# A minibinder for a ZP domain-containing protein

The target was a ZP domain-containing protein from Nematocera.

Target sequence: MKTGRDDNTHVALKFMDSNERRVRETVYGREYTIKAELTQPNSTRDIRVRNCFAFSKRNTSIPLIDDRGCPLDNNIITRFRTNNDGTSSTAILKSMFKFPEGSEVHLQCDVVACRAGSTCPAEATCTGDASAYTKSGRALGQTDEGVMLAATTVFVLDPADAPRE

Starting binder sequence: GELIFIAGFVIRIEGDPPSISLLRPPGMSEEEFRERLRRVKAGVPEELRDRPELREEILRVLDFRLR

Modelled complex:
Amino acid sequence: MKTGRDDNTHVALKFMDSNERRVRETVYGREYTIKAELTQPNSTRDIRVRNCFAFSKRNTSIPLIDDRGCPLDNNIITRFRTNNDGTSSTAILKSMFKFPEGSEVHLQCDVVACRAGSTCPAEATCTGDASAYTKSGRALGQTDEGVMLAATTVFVLDPADAPRE
Amino acid sequence: GELIFIAGFVIRIEGDPPSISLLRPPGMSEEEFRERLRRVKAGVPEELRDRPELREEILRVLDFRLR
């Protein structure tokens, strides 16, 4: 059954440098943009990034973005903000970090993709409360929207091994 | 991008460095999705026996999501 080739909307998760170029290698301490982007046109227009974790090969992990889409520590990463047409969402990783176990950093997020004008969850305000999603109780946990489990890996260089900052 | 079919699920690989994604379809509960991911995990060693780096990365993604 090849005629049903599945060109479903998918999300790519990427690290971007200051020149908006996708990178495989990052430099410890430098700022990067993390981008979730729809890879196919004309399907789902709005995305919401949730539950982002960074982790090492040995399962040491740091939560970055909670289940509401809010940063756990704004000194490390900003909230994700969706572009005007809903096709991508970006957060600023303020200072790239490295795990003691080595140079690999794995990033993994849940990305909700929903249709414009649907019941797509509102972006959380993230300022000091859970009220943005709590009154119904149904904004938590289970959702009817499709959810992409998205992941990518980058390597972290020491500054001495990298071009000037 | 590249599509890999395991246990009735599609794993999509996009770009360089690769971005890996799997869909939980609309209406599927998290409990059911986790059960399906366990089946995918069980199929990864054979399906990707010739691609050890990709195999390791996909297993890591699945293991973390299943915790």

All structures described here were computed models, and every binding outcome was predicted from them rather than measured.

## The paired strands and their flanks

The first variant combined Ser19→Thr and Leu22→Ile, both in the binder's third strand, and was predicted to stabilize the complex. Ser19 had rested against target Ala12 and hydrogen-bonded to the backbone of target Leu13. Threonine, larger by a methyl group, kept these contacts, added packing with Leu13 and formed a hydrogen bond to target Arg22. Ile22 preserved the backbone pairing with target Leu149, while binder Ser21 lost its hydrogen bond to target His10. Both new residues were β-branched, a shape that suits strands, so either could have contributed. This variant became the template, the design on which further mutations were made.

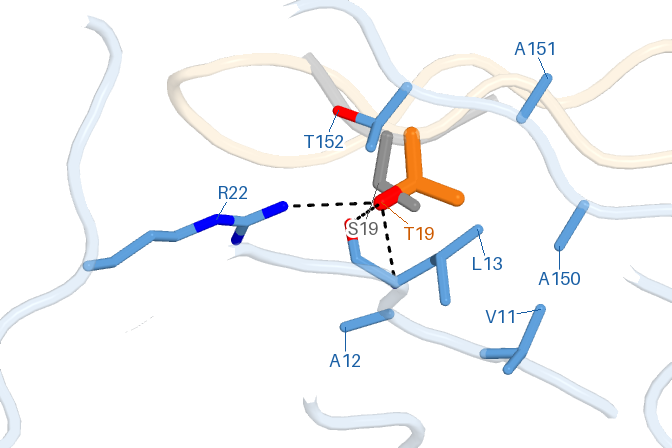
Ser19→Thr, with the old side chain in gray, the new one in orange, and target residues including Ala12, Leu13 and Arg22 in blue. These views use one predicted model apiece and draw its polar contacts as dashes; the discussion ignores those that don't recur across predictions.

Arg12→Lys in the second strand, together with Ile22→Met, made the design more likely to bind, by the model. Arg12 had engaged target His10, whereas lysine lay along target Asp7 and Thr9 and hydrogen-bonded to the backbone of target Asp6 and Thr9. Its flexible chain and compact amino group may have suited this loop. Met22 made the same backbone bond as isoleucine, and the effects of the mutations could not be separated. Both were carried forward.

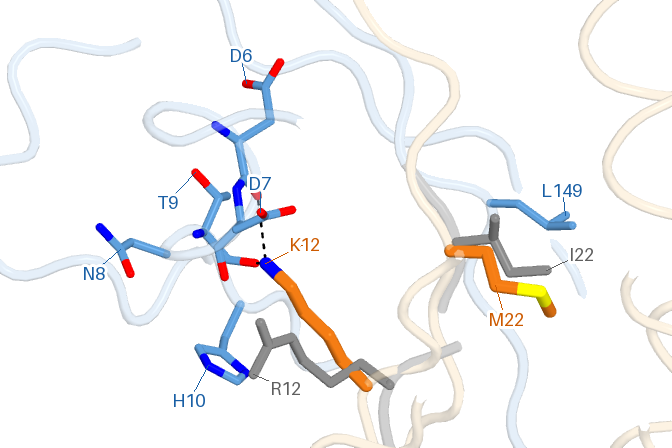
Arg12→Lys and Ile22→Met, shown with target Asp6 through His10 and Leu149.

With Leu23→Arg in the third strand and Phe64→Ile in the second helix, the model judged binding far less likely. In the template, Leu23 had lain against target Gly146 and Met148, and Phe64 against target Phe53, Phe55 and Ser61. The variant could not be placed reliably on the target, so its contacts were unknown. A charge in a largely nonpolar site and the loss of aromatic packing were both plausible causes. The template was retained.

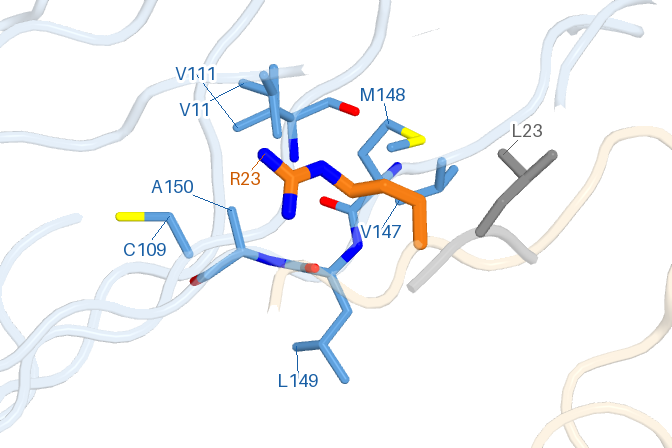
Leu23→Arg superimposed on the template's pose, near target Val147, Met148 and Leu149.

Gly15→Trp, in the loop between the second and third strands, was paired with Met22→Leu and was predicted to destabilize the complex severely. Gly15 had only grazed target Arg22, and Met22 had paired through its backbone with target Leu149. No dependable binding arrangement emerged for the variant. Because leucine had occupied position 22 in the starting design, suspicion fell mainly on tryptophan, which is bulky and cannot readily adopt many turn conformations open to glycine. Neither mutation was kept.

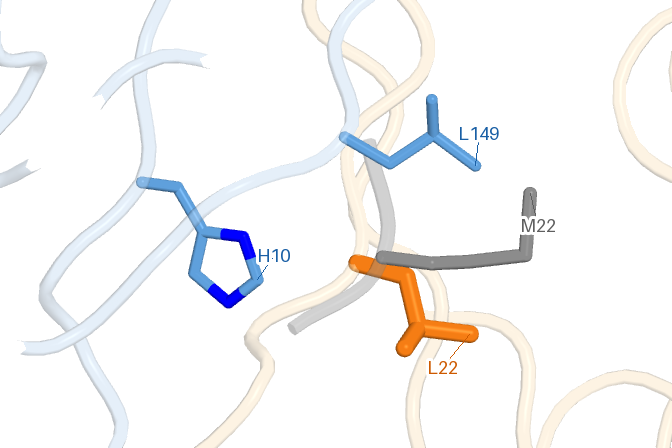
Met22→Leu, shown with target His10 and Leu149.

## The second helix and the target sheet

Phe5→Leu in the first strand and Val61→Ile in the second helix left the predicted stability about the same. Leu5 gave up the contact that phenylalanine had made with target Met1. Ile61 retained valine's packing with target Leu149 and Ala151 and its backbone hydrogen bond to target Gln108, and now also leaned on that glutamine. Binder Arg24 gained a hydrogen bond to the backbone of target Leu140. These changes may have been minor or may have offset each other, and the template stayed as it was.

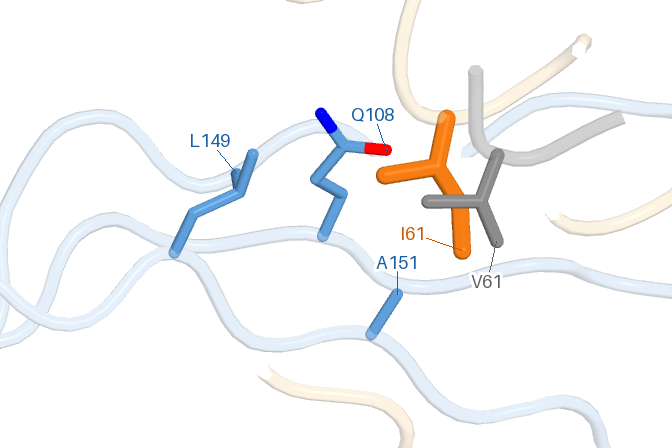
Val61→Ile beside target Gln108, Leu149 and Ala151.

The next variant carried Glu57→Phe and Arg60→Asp, about a turn apart on the second helix, and was predicted to stabilize the complex. Glu57 had hydrogen-bonded to target Thr153, whereas the phenyl ring spread across target His106, Ala151, Thr152 and Thr153. Arg60 had placed a positive charge beside target Lys57. Aspartate formed a salt bridge with that lysine and kept the hydrogen bond to His106, although it no longer reached target Phe55. Elsewhere, binder Arg67 gained a hydrogen bond to target Asn59, while binder Pro17 and Val61 lost contact with target Val23 and Leu149, respectively. Broader coverage of the sheet and better charge matching probably outweighed the losses, though neither mutation was tested alone. The variant became the new template.

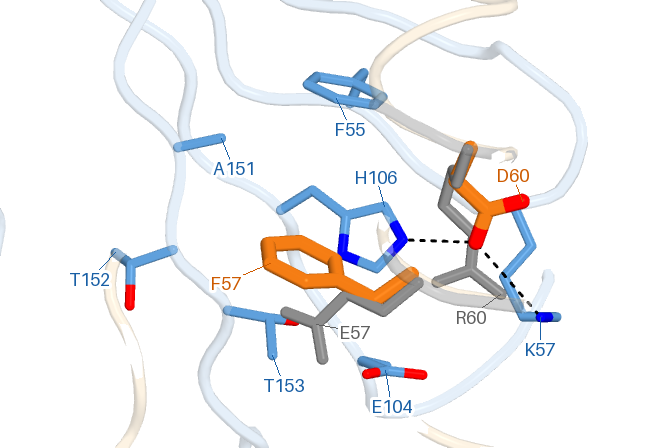
Glu57→Phe and Arg60→Asp, with target Phe55, Lys57, His106 and Ala151 through Thr153.

Met22→Leu and Phe57→Glu each restored a starting residue, and together they made binding much less likely in the model. Met22 had bonded to the backbone of target Leu149, and Phe57 had covered the patch around target His106 and Ala151, but the variant yielded no trustworthy complex for comparison. Loss of the ring was the likelier cause. Glutamate had been tolerated alongside binder Arg60, but it now lay near binder Asp60, where like charges could repel. The template kept Met22 and Phe57.

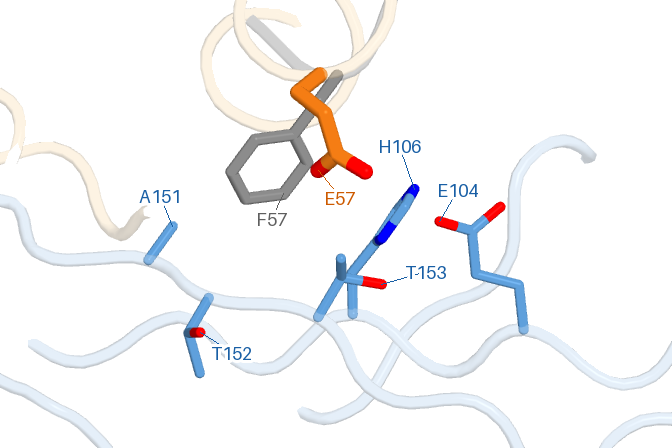
Phe57→Glu overlaid on the template's pose, near target Glu104, His106 and Thr153.

By the model, a variant with Lys12→His and Asp60→Ser was about as likely to bind as the template. His12 touched target His10, as lysine did in this template, but lacked its hydrogen bond to the backbone of target Thr9. Ser60 maintained the hydrogen bond to target His106 while giving up the packing there and the salt bridge to target Lys57. That bridge therefore appeared dispensable, at least in this combination. The mutations were not adopted.

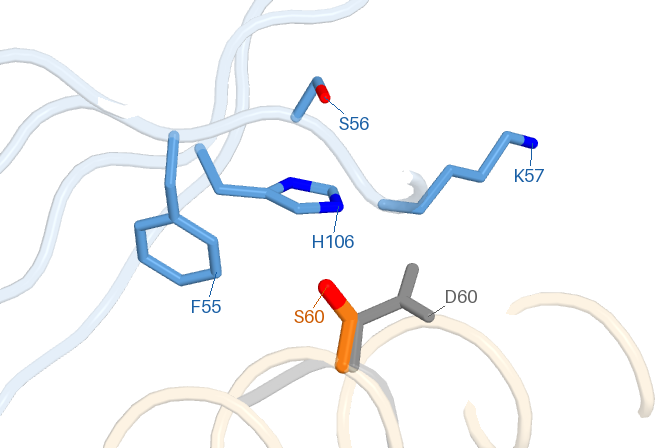
Asp60→Ser among target Phe55, Ser56, Lys57 and His106.

Glu56→Lys and Phe64→Tyr, both on the second helix, were predicted to destabilize the complex strongly. Glu56 had formed a salt bridge with target Lys57, so the mutation replaced an attractive pair with neighboring positive charges. Tyr64 preserved the ring's contacts with target Phe53, Phe55 and Ser61 and added a hydrogen bond to the serine. Repulsion was the more evident explanation, although a cost for partly burying the tyrosine hydroxyl could not be excluded. The variant was set aside.

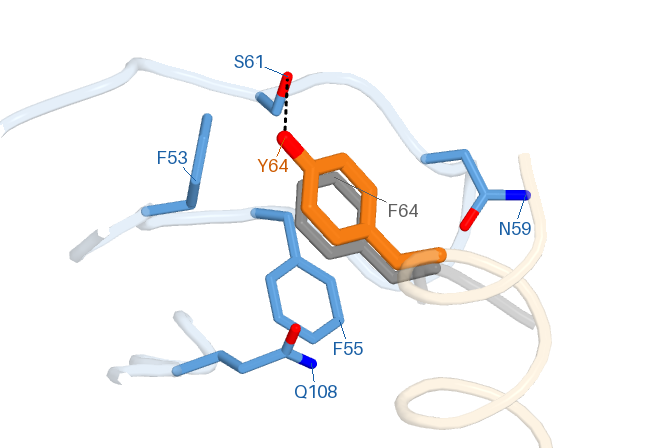
Phe64→Tyr, shown with target Phe53, Phe55 and Ser61.

## The binder's loops and neighboring positions

Thr19→Asp, combined with Pro25→Val in the loop after the third strand, left the design far less likely to bind, according to the model. Thr19 had fitted against target Val11, Ala12 and Leu13. Aspartate instead formed salt bridges with target Arg22 and Arg24 and a hydrogen bond to target Thr152, and the binder shifted position. Binder Asp16 lost its own bridge to target Arg24, binder Pro18 lost its backbone bond to Thr152, and the backbone bond of binder Pro17 moved from target Arg22 to Arg24. Val25 made no lasting contact where proline had brushed target Gly146. The new charge pairs seemed to come at the expense of the existing network, and removing proline may also have loosened its loop. The template was unchanged.

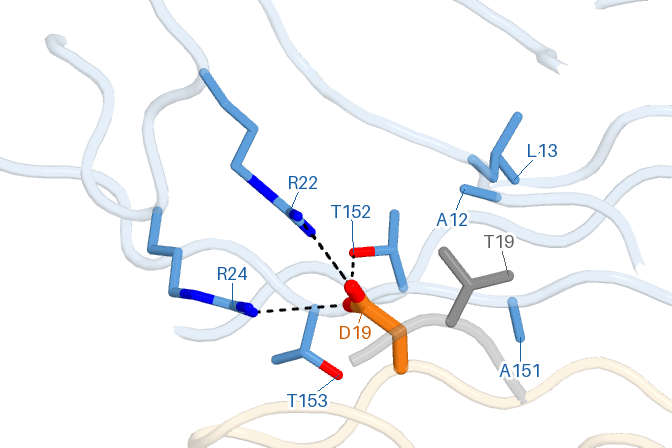
Thr19→Asp, with target Ala12, Leu13, Arg22, Arg24 and Thr152.

Lys12→Arg and the loop mutation Pro17→Glu were together predicted to destabilize the complex. Arg12 still touched target His10, but it lost the bond to the backbone of target Thr9 and approached the like charge of target Lys2. Glu17 formed a salt bridge with target Arg24 but gave up proline's packing and backbone hydrogen bond with target Arg22. Binder Thr19 gained a hydrogen bond to target Thr152. Repulsion, a more flexible loop or both may have outweighed the gains, and neither mutation was retained.

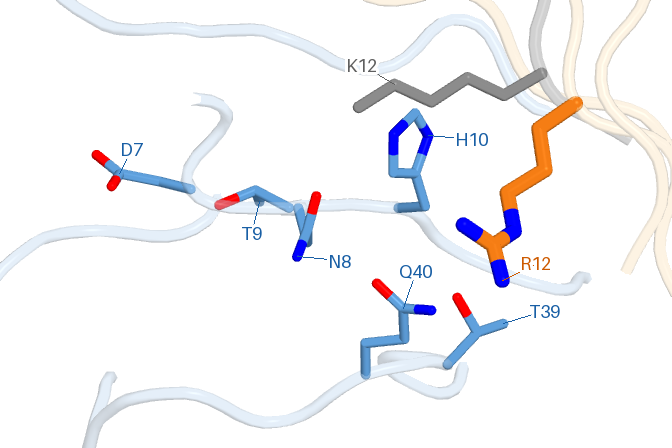
Lys12→Arg near target Asp7, Thr9, His10 and Thr39.

For Gly1→Tyr at the amino terminus and Leu37→Gln in the first helix, the model indicated a much lower likelihood of binding. Gly1 and Leu37 had made only glancing contact with target His10 and Leu149, respectively, and the variant's position on the target was uncertain. The contacts did not explain the result, although a polar glutamine might have disturbed the binder's own core. The variant was discarded.

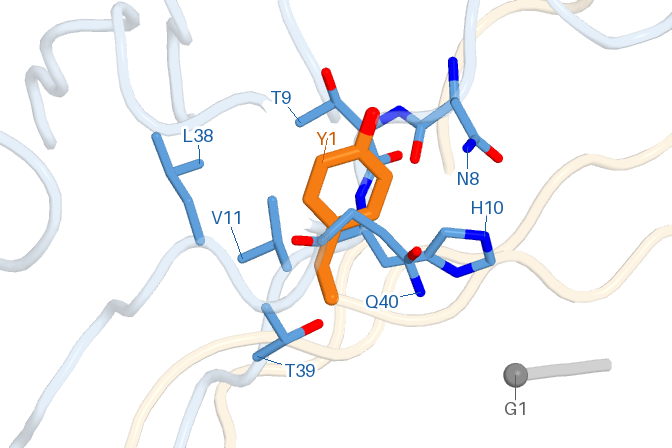
Gly1→Tyr placed on the template's pose, near target Thr9, His10 and Thr39.

## Packing along the helices and third strand

Val61→Leu and Phe64→Ser were predicted to destabilize the complex. Leu61 extended beyond valine's contact with target Ala151 to reach target Phe55 and Gln108. Ser64 still touched Phe55 and hydrogen-bonded to Gln108, but no longer met target Phe53 or Ser61. Binder Phe57 and Asp60 also gained contact with Phe55, the former losing target Thr152 and Thr153 and the latter its hydrogen bond to target His106. The helix appeared to repack around the missing ring without making up for it. The template remained in place.

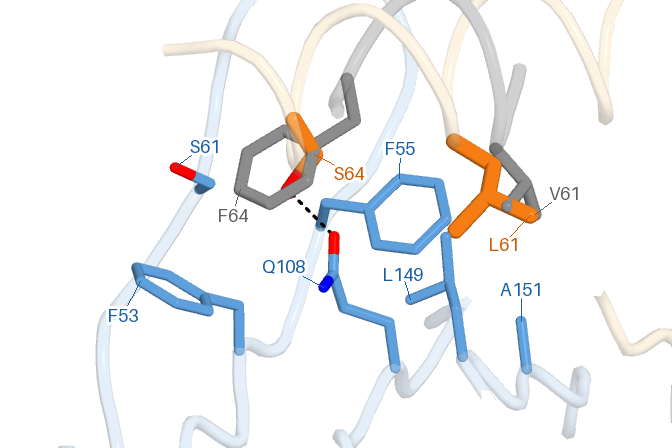
Val61→Leu and Phe64→Ser, with target Phe53, Phe55, Ser61, Gln108 and Ala151.

A variant bearing Thr19→Val and Val61→Ala was less likely to bind, by the model. Valine resembles threonine in shape but lacks its hydroxyl, and Val19 stayed against target Ala12 and Leu13 without hydrogen-bonding to target Leu13 or Arg22. Ala61 made a backbone bond to target Gln108 but no longer reached target Ala151. New hydrogen bonds appeared elsewhere, while binder Pro17 lost its bond to Arg22 and binder Phe33 its contact with target Leu149. Either the missing hydroxyl or the smaller helix residue could have been responsible, and neither was carried forward.

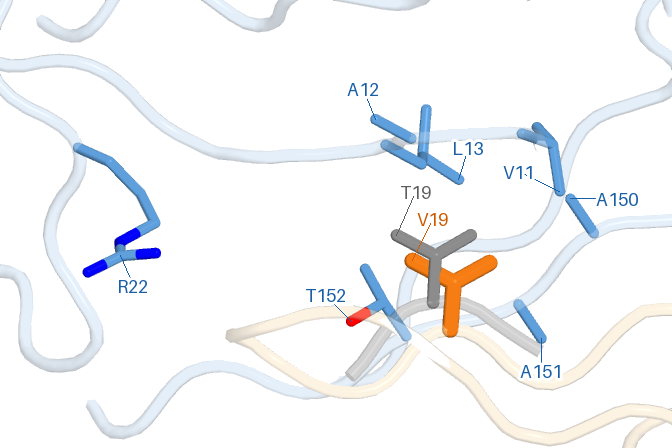
Thr19→Val beside target Val11, Ala12, Leu13 and Arg22.

Combining Lys12→Glu with Phe33→Trp in the first helix had little effect on predicted stability. Glu12 remained against target His10 without bonding to target Thr9, and Trp33 met target Leu149 as phenylalanine had. Binder Arg24 and Gly27 gained contacts with target Gly141, while binder Arg65 lost its salt bridge to target Asp110. Position 12 thus seemed not to require a positive charge. The template was kept.

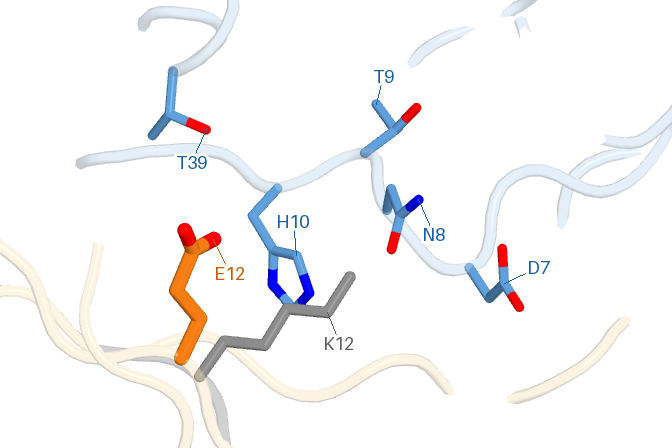
Lys12→Glu, shown with target Asp7, Thr9, His10 and Thr39.

Thr19→Ser and Met22→Leu returned the third strand to its starting sequence, and the modeled likelihood of binding was essentially unchanged. Ser19 kept the contact with target Ala12 and the hydrogen bond to the backbone of target Leu13, though it packed less widely and no longer bonded to target Arg22. Leu22 preserved the pairing with target Leu149. Binder Ser21 gained a bond to the backbone of target Val11, while binder Phe33 lost its contact with Leu149 and binder Arg65 its bridge to target Asp110. This tolerance suggested that Leu22 alone had not caused the earlier large losses. The variant did not replace the template.

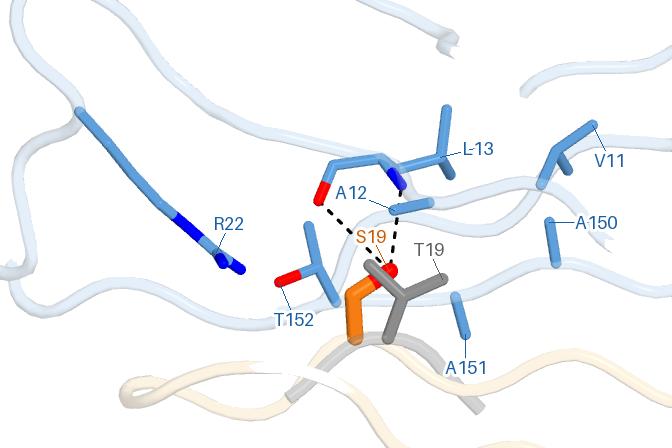
Thr19→Ser among target Val11, Ala12, Leu13 and Arg22.

## The whole interface

The best design was the template established by Glu57→Phe and Arg60→Asp, which also carried Arg12→Lys, Ser19→Thr and Leu22→Met relative to the start. By the model, it was far more likely to bind than the starting design, and its interface was predicted with confidence.

Final binder sequence: GELIFIAGFVIKIEGDPPTISMLRPPGMSEEEFRERLRRVKAGVPEELRDRPELREFILDVLDFRLR

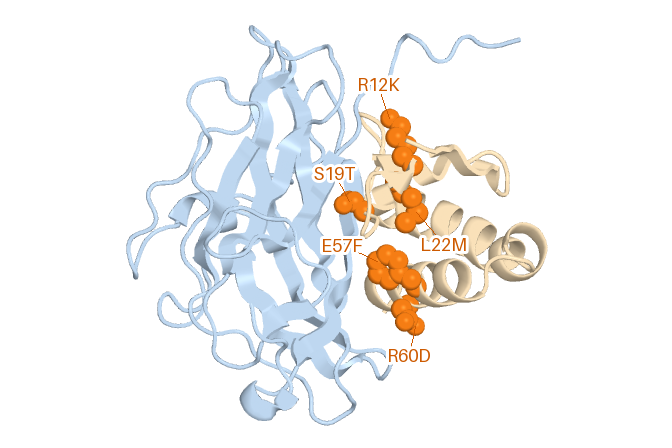
The final complex, with the target in pale blue, the binder in pale orange and the side chains that differ from the start as orange spheres.

The predictions favored a binder strand whose positions 20, 22 and 24 paired through the backbone with target Ala151, Leu149 and Val147. Position 22 accepted leucine, isoleucine or methionine. Position 19 was best served by threonine or serine, whose small hydroxyl-bearing side chains could bond to the backbone of target Leu13. In the preceding loop, binder Asp16 and Pro17 engaged target Arg24 and Arg22, while position 12 tolerated lysine, histidine or glutamate.

On the second helix, the model favored phenylalanine at 57 over target His106 and Ala151, phenylalanine at 64 against target Phe53 and Phe55, and valine or isoleucine at 61. Near target Lys57, it preferred an acidic residue at 56 and a short polar one at 60.

Because mutations came in pairs, the features to avoid remained inferences. The predictions disfavored variants that placed positive charge at binder position 23 or 56, removed the ring at 57 or 64, or lost the hydroxyl at 19. They also argued for caution in replacing the binder's loop glycines and prolines or its Leu37, even where these scarcely met the target.